Nanobody mutations against a thioredoxin-like fold protein from Sphingobacterium

The target is a thioredoxin-like fold domain-containing protein from Sphingobacterium, and the binder is a nanobody. Residues are numbered sequentially along each chain shown, not by an antibody scheme.

Target: MVFSESLPRKGEIMLVFYDPGCSHCQELAQEISTNLNKFTDTSIYFICMQDKAHIKGFINMFGKSLSGQPNVSFWRDPGTEFFEKFLPDNYPATYFYDAASRTLIRSLQGESTISAMF

Starting nanobody: QVKLEESGGGLVQAGGSLRLSCAASERIDDNYAFAWFRQAPGAEREFVAVIGWVVGLTYYADSVKGRFTISRDNAKVTVYLQMNNLKREDTAVYFCAVDEFDIISTTDKDFDYWGQGTQVTVSS

Predicted structure:
């Protein structure tokens, strides 16, 4: 994966493909926000195709405590960087990788709770 | 109301190197994303590189990957672009940009604040 050189090499990598208008995505962001202590060894990447204004709205409404966390980042991909490579079918689409080996551990689609992730 | 000032541009021979700097005039919250864009005469402004708040979180345009390195010094509120093995097609005005929401993007419209630019000219 071309992007892998810039990703961390320790812990887990969690990619979350989402849409700001999707209720399950909104619920997942809130779930992660209230359970950040379970993700201290996880680098979380929220990836969205919508424009910045939609992403800002999503962060302010559902993920305000995620903004500023050193292990959480928000990415805007117009479709050519991540989405065309992963081709998620249902949002939120969550992919967990072991950072050292860069191997996929698990993936979840349509899941709005963190209980399925542990 | 962040003001950005680029420096380090100039004339360089093909195959040479330059290091660009972009310093913020005021303190920026630690969560800003920084980017470099460039614009050649008669062309649209194009993405070069972006660096986010998370350490090691960088992304590059295909045309510069392996030759350019973006880095940041949060204590100095400064972003850098190390440009190696420069080519004639790298000739452009280079702009730094900041997104105050730390949204990583390759689209210039997603960045809130912009510098005035620094000229890089690569000669044969």
């Amino acid at each position: 994966m071309v992007f892998s050189e810039s990703l961390p090499r320790k812990g887990e990598i969690m990619l979350v493909f989402y849409d700001p208008g999707c209720s399950h995505c909104q619920e997942l962001a809130q779930e992660i926000s209230t359970n950040l202590n379970k993700f201290t060894d996880t680098s979380i990447y929220f990836i969205c195709m919508q424009d910045k204004a939609h992403i800002k709205g999503f962060i302010n409404m559902f993920g305000k405590s995620l903004s500023g966390q050193p292990n959480v980042s928000f990415w805007r991909d117009p479709g050519t960087e991540f989405f065309e490579k992963f081709l998620p079918d249902n949002y939120p689409a969550t992919y967990f990788y072991d950072a050292a080996s860069r191997t996929l551990i698990r993936s979840l689609q349509g899941e709005s709770t963190i209980s399925a992730m542990f | 109301q962040v003001k950005l000032e680029e420096s380090g541009g100039g004339l360089v021979q093909a195959g040479g190197s330059l290091r660009l700097s972009c310093a913020a005039s005021e303190r920026i919250d630690d969560n800003y994303a920084f980017a470099w864009f460039r614009q050649a005469p008669g062309a649209e402004r194009e993405f070069v590189a972006v660096i986010g708040w998370v350490v090691g979180l960088t992304y590059y345009a295909d045309s510069v990957k392996g030759r350019f390195t973006i880095s940041r010094d949060n204590a100095k509120v400064t972003v850098y672009l190390q440009m190696n093995n420069l080519k004639r097609e790298d000739t452009a005005v280079y702009f730094c940009a900041v997104d105050e929401f730390d949204i990583i993007s390759t689209t210039d419209k997603d960045f809130d604040y912009w510098g005035q630019g620094t000229q890089v000219t690569v000669s044969s």

Every structure here, and every effect on binding, was computed rather than measured in a laboratory.

The first mutant, built on the starting nanobody, was Gly56Tyr/Thr58Arg/Ile104Val/Ser105Gly. Its predicted binding was weaker, so the starting nanobody remained the current lead. In CDR2, Gly56 had lain lightly against target Ser6, and the backbone of Thr58 had hydrogen-bonded to that same serine. In CDR3, Ile104 had paired backbone to backbone with target Phe74 and Arg76 and covered Trp75, while Ser105 grazed Arg76. The model could not place the mutant reliably, so its new contacts are unknown. One possible reason is that valine, smaller than isoleucine, covered Trp75 less well.

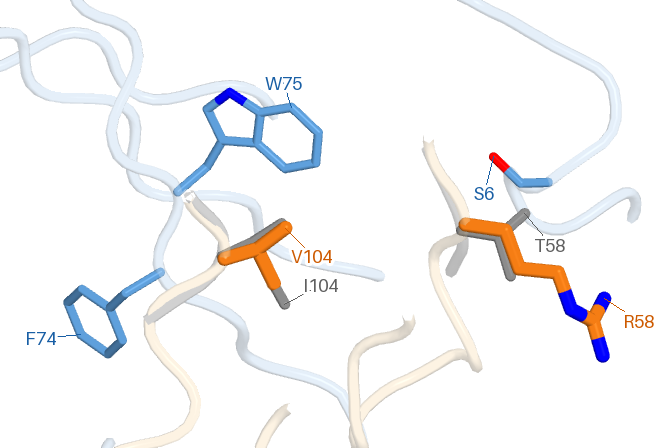
Close-up of Ile104Val and Thr58Arg with target Ser6, Phe74 and Trp75; old side chains are gray, new ones orange and the target's residues blue. Only one of the repeated predictions is pictured each time, with dashes for its possible hydrogen bonds; the text counts only contacts that most of the models share.

The second mutant, Ile104Thr/Asp110His, had much weaker predicted binding than the current lead, which stayed in place. Both positions are in CDR3. Ile104 had the role just described, and Asp110 had formed a salt bridge with target Arg76, along with a backbone hydrogen bond to Lys52. Again no trustworthy placement emerged. Histidine lacks aspartate's dependable negative charge, which may have mattered beside a lysine and an arginine, but the two mutations cannot be separated.

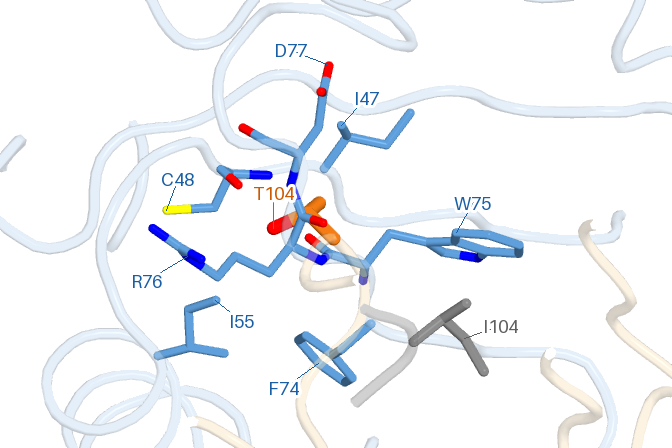
Close-up of Ile104Thr, with the mutant laid onto the earlier design's pose, near target Ile47, Cys48, Ile55, Phe74, Trp75, Arg76 and Asp77.

Next came Trp53Leu/Gly56Phe/Asp99Trp/Ser105Asp. Predicted binding was again much weaker, and the mutant was set aside. Trp53, in CDR2, had made no lasting contact with the target. Asp99, in CDR3, had formed a salt bridge with target Lys52. Bulky, mostly nonpolar tryptophan is a poor substitute for a side chain that pairs with lysine, which may be part of the explanation. The mutant's own contacts could not be modelled dependably.

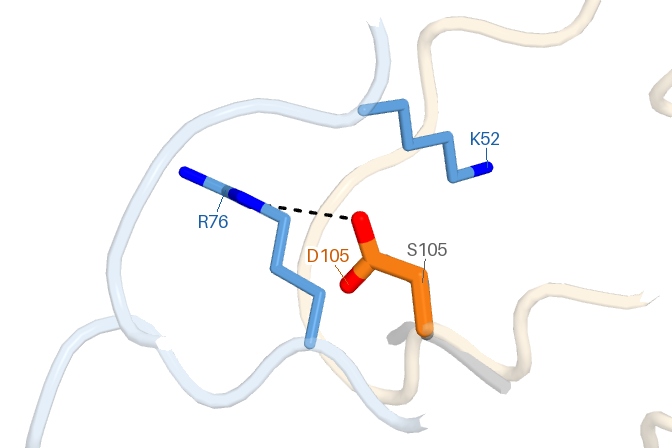
Close-up of Ser105Asp with target Lys52 and Arg76.

The fourth mutant was Leu57Met/Phe101Ile. Predicted binding was weaker, and the current lead did not change. Leu57, in CDR2, had rested against target Tyr45 and Trp75. Phe101, in CDR3, had lain over Lys56 and Ile59 on a target helix. Isoleucine is smaller than phenylalanine and has no aromatic ring, so it may have covered that helical patch less fully. With no reliable pose, this remains an inference, and methionine may have contributed too.

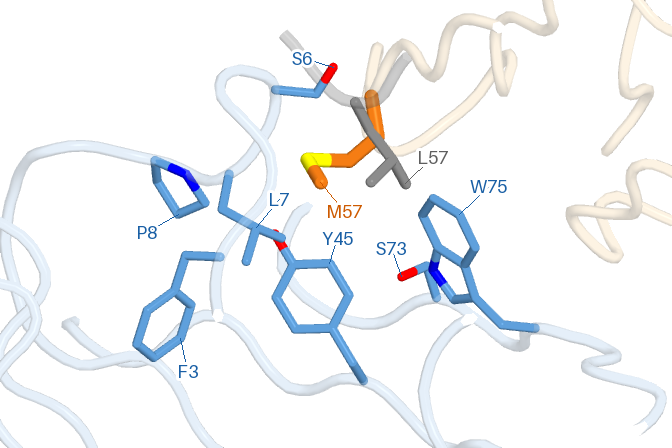
Close-up of Leu57Met with target Phe3, Ser6, Leu7, Pro8, Tyr45, Ser73 and Trp75.

Thr58Ser/Asp102Glu/Ile104Gly/Thr107Arg followed, and its predicted binding was much weaker than that of the current lead, which was kept. Thr58 had used its backbone to reach target Ser6, Asp102 had come close to Phe74, and Thr107 had hydrogen-bonded to Arg76. Ile104Gly removed the side chain that had covered Trp75. The new arginine at 107 would also have put positive charge near Arg76, a plausible source of repulsion. The new interface could not be resolved.

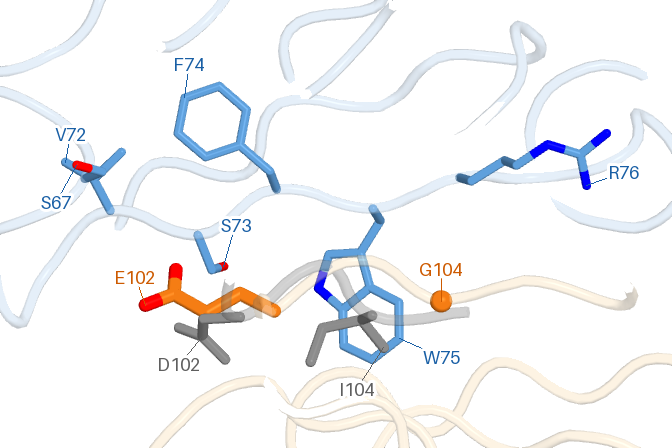
Close-up of Ile104Gly and Asp102Glu with target Ser67, Val72, Ser73, Phe74, Trp75 and Arg76.

The sixth mutant, Val54Gln/Gly56Gln/Ile103Tyr/Asp110Glu, also showed much weaker predicted binding and was not carried forward. Val54 had sat against target Pro70 and Ile103 against Ile55. Glutamate kept the negative charge at 110, so loss of charge there cannot explain the result. Tyrosine, larger and more polar than isoleucine, may have suited the greasy contact with Ile55 poorly, but the modelling gave no dependable arrangement to check.

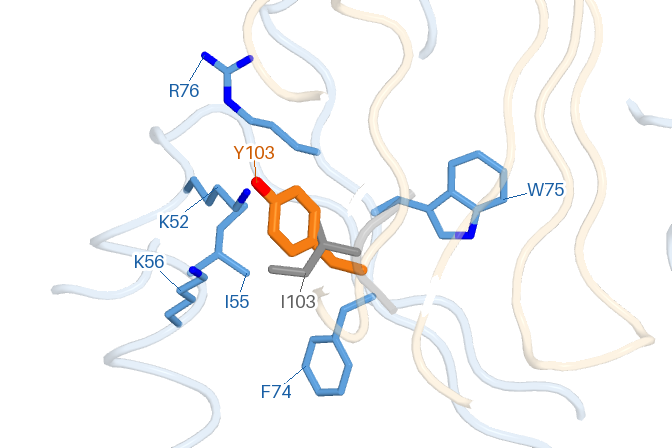
Close-up of Ile103Tyr with target Lys52, Ile55, Lys56, Phe74, Trp75 and Arg76.

For Gly56Asn/Phe101Ser/Ile103Met/Asp110Tyr, predicted binding was weaker, and the starting nanobody was still the current lead. The mutations replaced the phenylalanine over Lys56 and Ile59, the isoleucine beside Ile55, and the aspartate paired with Arg76. Small, polar serine cannot supply phenylalanine's broad nonpolar surface, which is one likely problem. No reliable pose showed what replaced the old contacts.

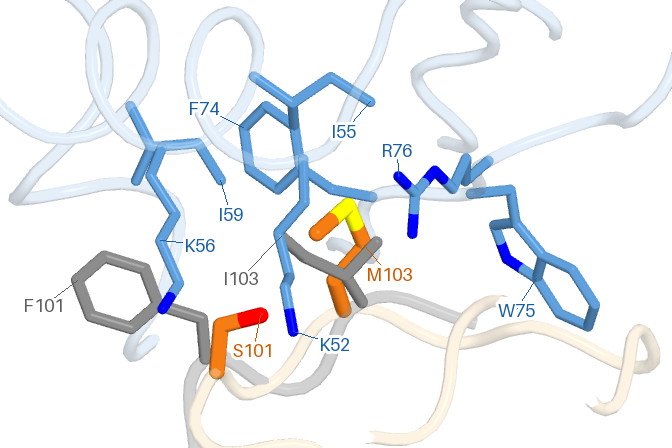
Close-up of Ile103Met and Phe101Ser with target Lys52, Ile55, Lys56, Ile59, Phe74, Trp75 and Arg76.

The eighth mutant was Leu57Ile/Asp99Asn/Glu100Asp/Ile104Tyr. Predicted binding was much stronger, and this mutant became the current lead. Tyr104 kept the backbone pairing with target Phe74 and Arg76 and touched Ser73 as well as Trp75. Asn99 exchanged the salt bridge with Lys52 for a hydrogen bond. Ile57 gave up the contacts with Tyr45 and Trp75 for light ones along Pro70 to Ser73, and residue 100 had no steady contact before or after. The whole pose also shifted, bringing Val55 against Gly68 and Pro70 and Tyr60 against Ser6. Tyrosine's larger aromatic surface may have helped at 104, but the gain belongs to the four mutations together.

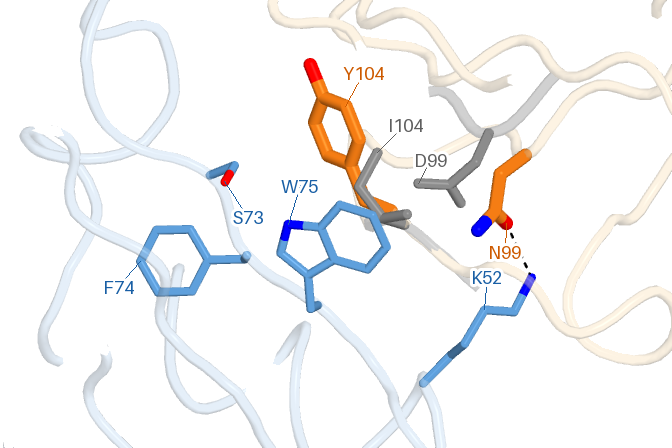
Close-up of Ile104Tyr and Asp99Asn with target Lys52, Ser73, Phe74 and Trp75.

Tyr59Leu/Ser105Thr was tried on this new lead, and predicted binding was weaker, so the lead was retained. Tyr59, in CDR2, had hydrogen-bonded to target Ser4 and Glu81 and touched Ser6, Leu7, Trp75 and Phe82. Leu59 kept only Trp75. Leucine has no hydroxyl group, so it could not replace those hydrogen bonds, a likely reason for the loss. Residue 105 made only slight contact either way. A new salt bridge between Asp100 and Lys52 did not make up the difference.

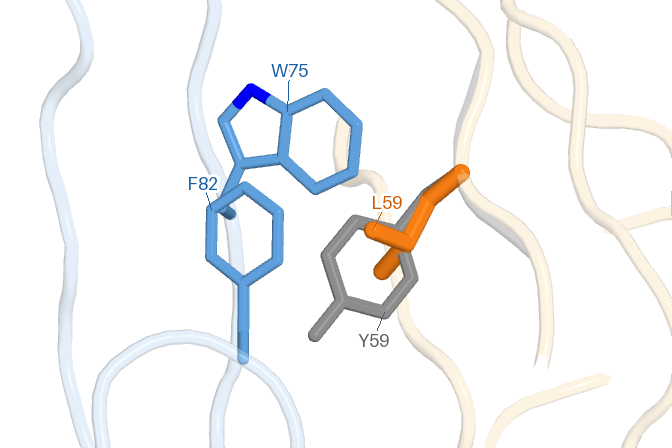
Close-up of Tyr59Leu, with the old binder laid onto the new pose, near target Trp75 and Phe82.

In the tenth mutant, Tyr104His/Ser105His, predicted binding was much weaker, and the current lead stood. Tyr104 had covered Ser73 and Trp75 while its backbone paired with Phe74 and Arg76. Histidine is smaller and more polar than tyrosine, so it may have covered the tryptophan less well. The mutant could not be placed with any certainty, and the second histidine may also have done harm.

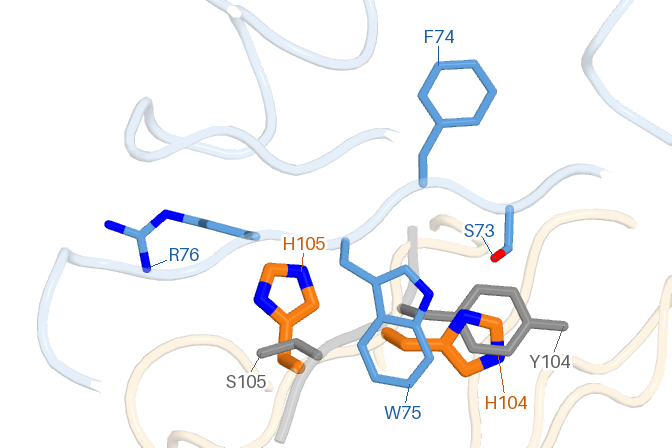
Close-up of Tyr104His and Ser105His with target Ser73, Phe74, Trp75 and Arg76.

Tyr59Leu/Ile103Met/Ser105Leu/Asp112Gln came next. Its predicted binding was much weaker, and it was dropped. Leu59 again lost the hydrogen bonds to Ser4 and Glu81, keeping only Trp75 and Phe82. Met103 held on to Lys52 and Ile55 but lost Arg76, while Leu105 gained contact with Arg76. Asp112, in CDR3, had formed a salt bridge with Lys52. Uncharged glutamine could not, and merely brushed the lysine. That lost charge pair may have contributed, though the pose also moved.

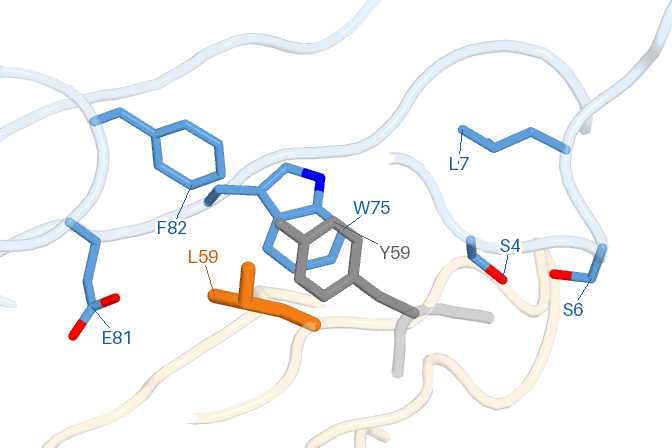
Close-up of Tyr59Leu with target Ser4, Ser6, Leu7, Trp75, Glu81 and Phe82.

The twelfth mutant, Asn99Gln/Asp102Thr/Tyr104Ala/Asp112Glu, likewise had much weaker predicted binding, leaving the current lead unchanged. Gln99 still hydrogen-bonded to Lys52, and Thr102 still lay near Phe74. Ala104 kept the backbone pairing and some contact with Trp75 but lost Ser73. Glu112 had the same charge as aspartate yet no longer held Lys52. Alanine's small side chain offers far less surface than tyrosine, a probable part of the cost. The pose shifted too, and Val55 left Gly68 and Pro70.

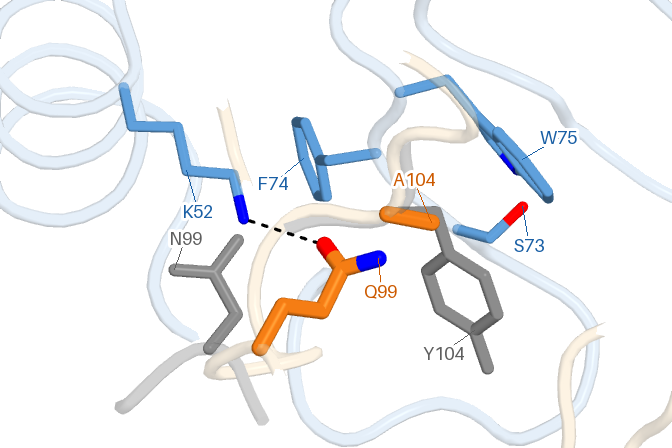
Close-up of Tyr104Ala and Asn99Gln with target Lys52, Ser73, Phe74 and Trp75.

With Val54Gly/Tyr104Ile, predicted binding was weaker than that of the current lead, which was kept. Val54 had no steady contact in this lead, and neither did Gly54. Ile104 preserved the backbone pairing and the contact with Trp75 but lost Ser73. Isoleucine's lack of an aromatic ring may matter here, although an effect of glycine on the CDR2 loop cannot be excluded.

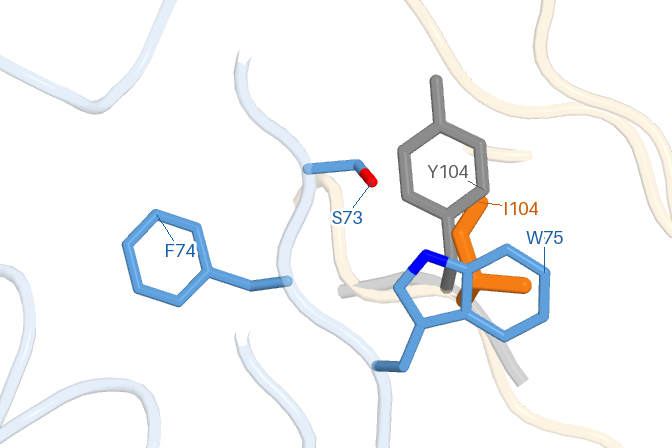
Close-up of Tyr104Ile with target Ser73, Phe74 and Trp75.

The fourteenth mutant was Val55Ser/Ile103Leu. Predicted binding was stronger, and it became the current lead. Ser55 kept its contact with Gly68 but lost Gln69 and Pro70. Leu103 retained Lys52, Ile55 and Arg76 and added Phe74 and Trp75. Elsewhere, Asp102 gained a hydrogen bond to Ser67, and Phe101 now reached Lys52. Leucine's nonpolar side chain suits the added aromatic neighbors, a reasonable inference, but the two mutations were not tested apart.

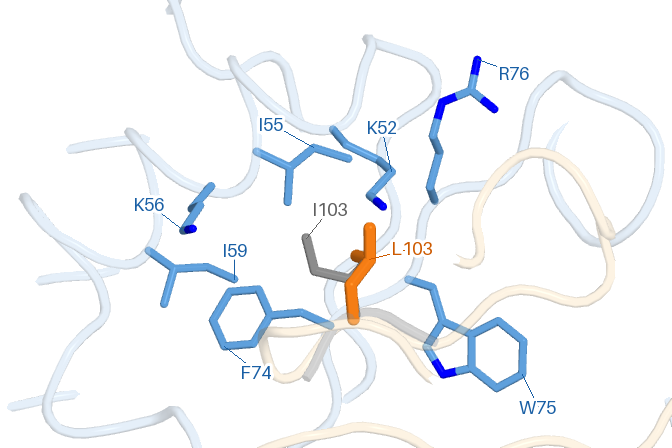
Close-up of Ile103Leu with target Lys52, Ile55, Lys56, Ile59, Phe74, Trp75 and Arg76.

Asn31Tyr/Tyr104Val was built on that lead. Predicted binding was much weaker, and the mutant was rejected. Asn31, in CDR1, had hydrogen-bonded to target Ser67; Tyr31 instead lay against Ser67 and Gly68. Val104 kept the backbone pairing and Trp75 but not Ser73. Valine's smaller, nonaromatic side chain may have weakened the cover over this strand, but the lost hydrogen bond at 31 could matter as well.

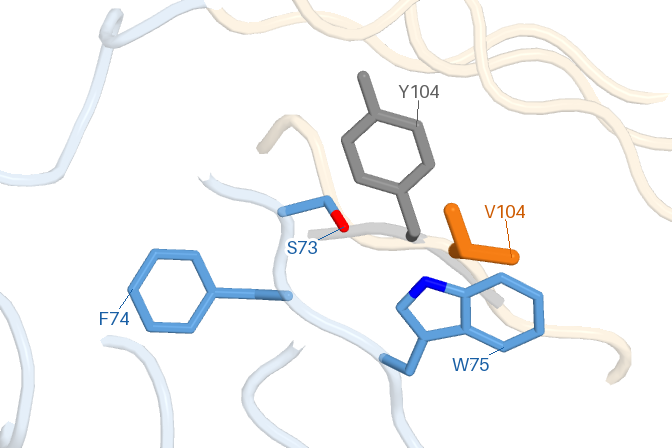
Close-up of Tyr104Val with target Ser73, Phe74 and Trp75.

Asn31Asp/Ser55Pro/Ser105Pro/Asp110Tyr had much weaker predicted binding, and the current lead was not replaced. The positions had contributed a hydrogen bond to Ser67 (Asn31), contact with Gly68 (Ser55), slight contact with Trp75 and Arg76 (Ser105), and the salt bridge with Arg76 (Asp110). Tyrosine has no negative charge to maintain that salt bridge, one likely reason among several. The mutant's pose was too uncertain to show more.

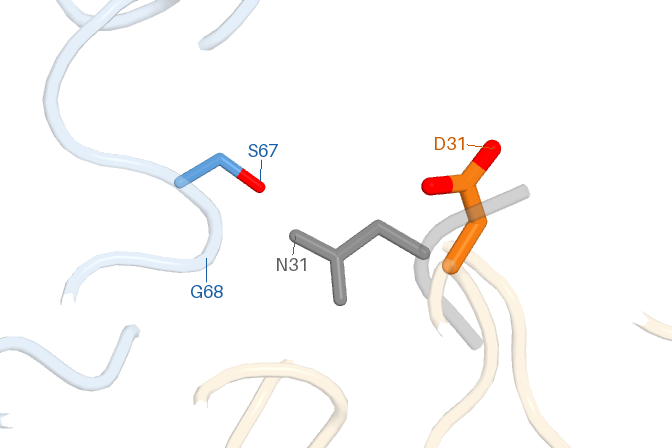
Close-up of Asn31Asp, with the mutant laid onto the earlier design's pose, near target Ser67 and Gly68.

The overall best design was therefore the Val55Ser/Ile103Leu mutant, which also carried Leu57Ile, Asp99Asn, Glu100Asp and Ile104Tyr. Its predicted binding was much stronger than the starting nanobody's.

Best design: QVKLEESGGGLVQAGGSLRLSCAASERIDDNYAFAWFRQAPGAEREFVAVIGWVSGITYYADSVKGRFTISRDNAKVTVYLQMNNLKREDTAVYFCAVNDFDLYSTTDKDFDYWGQGTQVTVSS

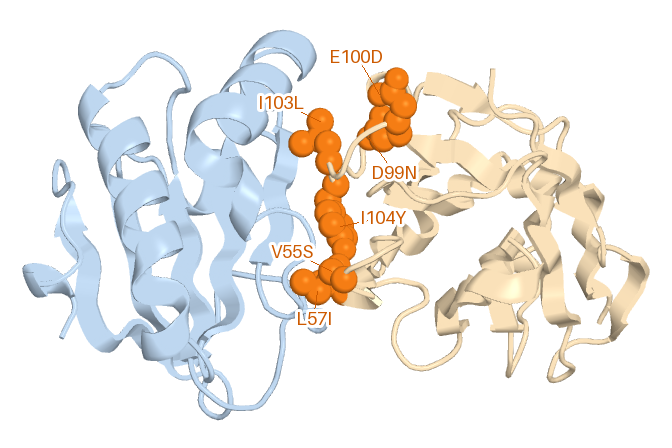
The whole complex, with the target pale blue, the binder pale orange and the side chains that differ from the start shown as orange spheres.

What this target wants, as far as the predictions go, is a CDR3 that pairs with the strand at Phe74 and Arg76 and covers Trp75. They favor a large aromatic side chain at 104: tyrosine arrived with the biggest gain, and histidine, alanine, isoleucine and valine all appeared in weaker mutants. Keeping the backbone pairing was not enough. At 103 they favor a nonpolar side chain, with leucine in the best design and tyrosine and methionine only in weaker ones. At 101, phenylalanine over Lys56 and Ile59 looks worth keeping.

Around Lys52 and Arg76, the binder needs polar or acidic partners. Asparagine served well at 99, so a full charge is not essential there. Aspartate is favored at 110 and 112, where even glutamate appeared only in weaker mutants, which hints that length matters as well as charge. In CDR2, Tyr59 combines hydrogen bonds with broad contact, and both mutants with leucine there were weaker. Asn31 and a small residue at 55 suit the Ser67 and Gly68 loop.

The predictions advise against shrinking residue 104, removing the acids at 110 and 112, or adding bulk at 99. Since every mutant combined at least two mutations, these are leanings, not proof for any single position.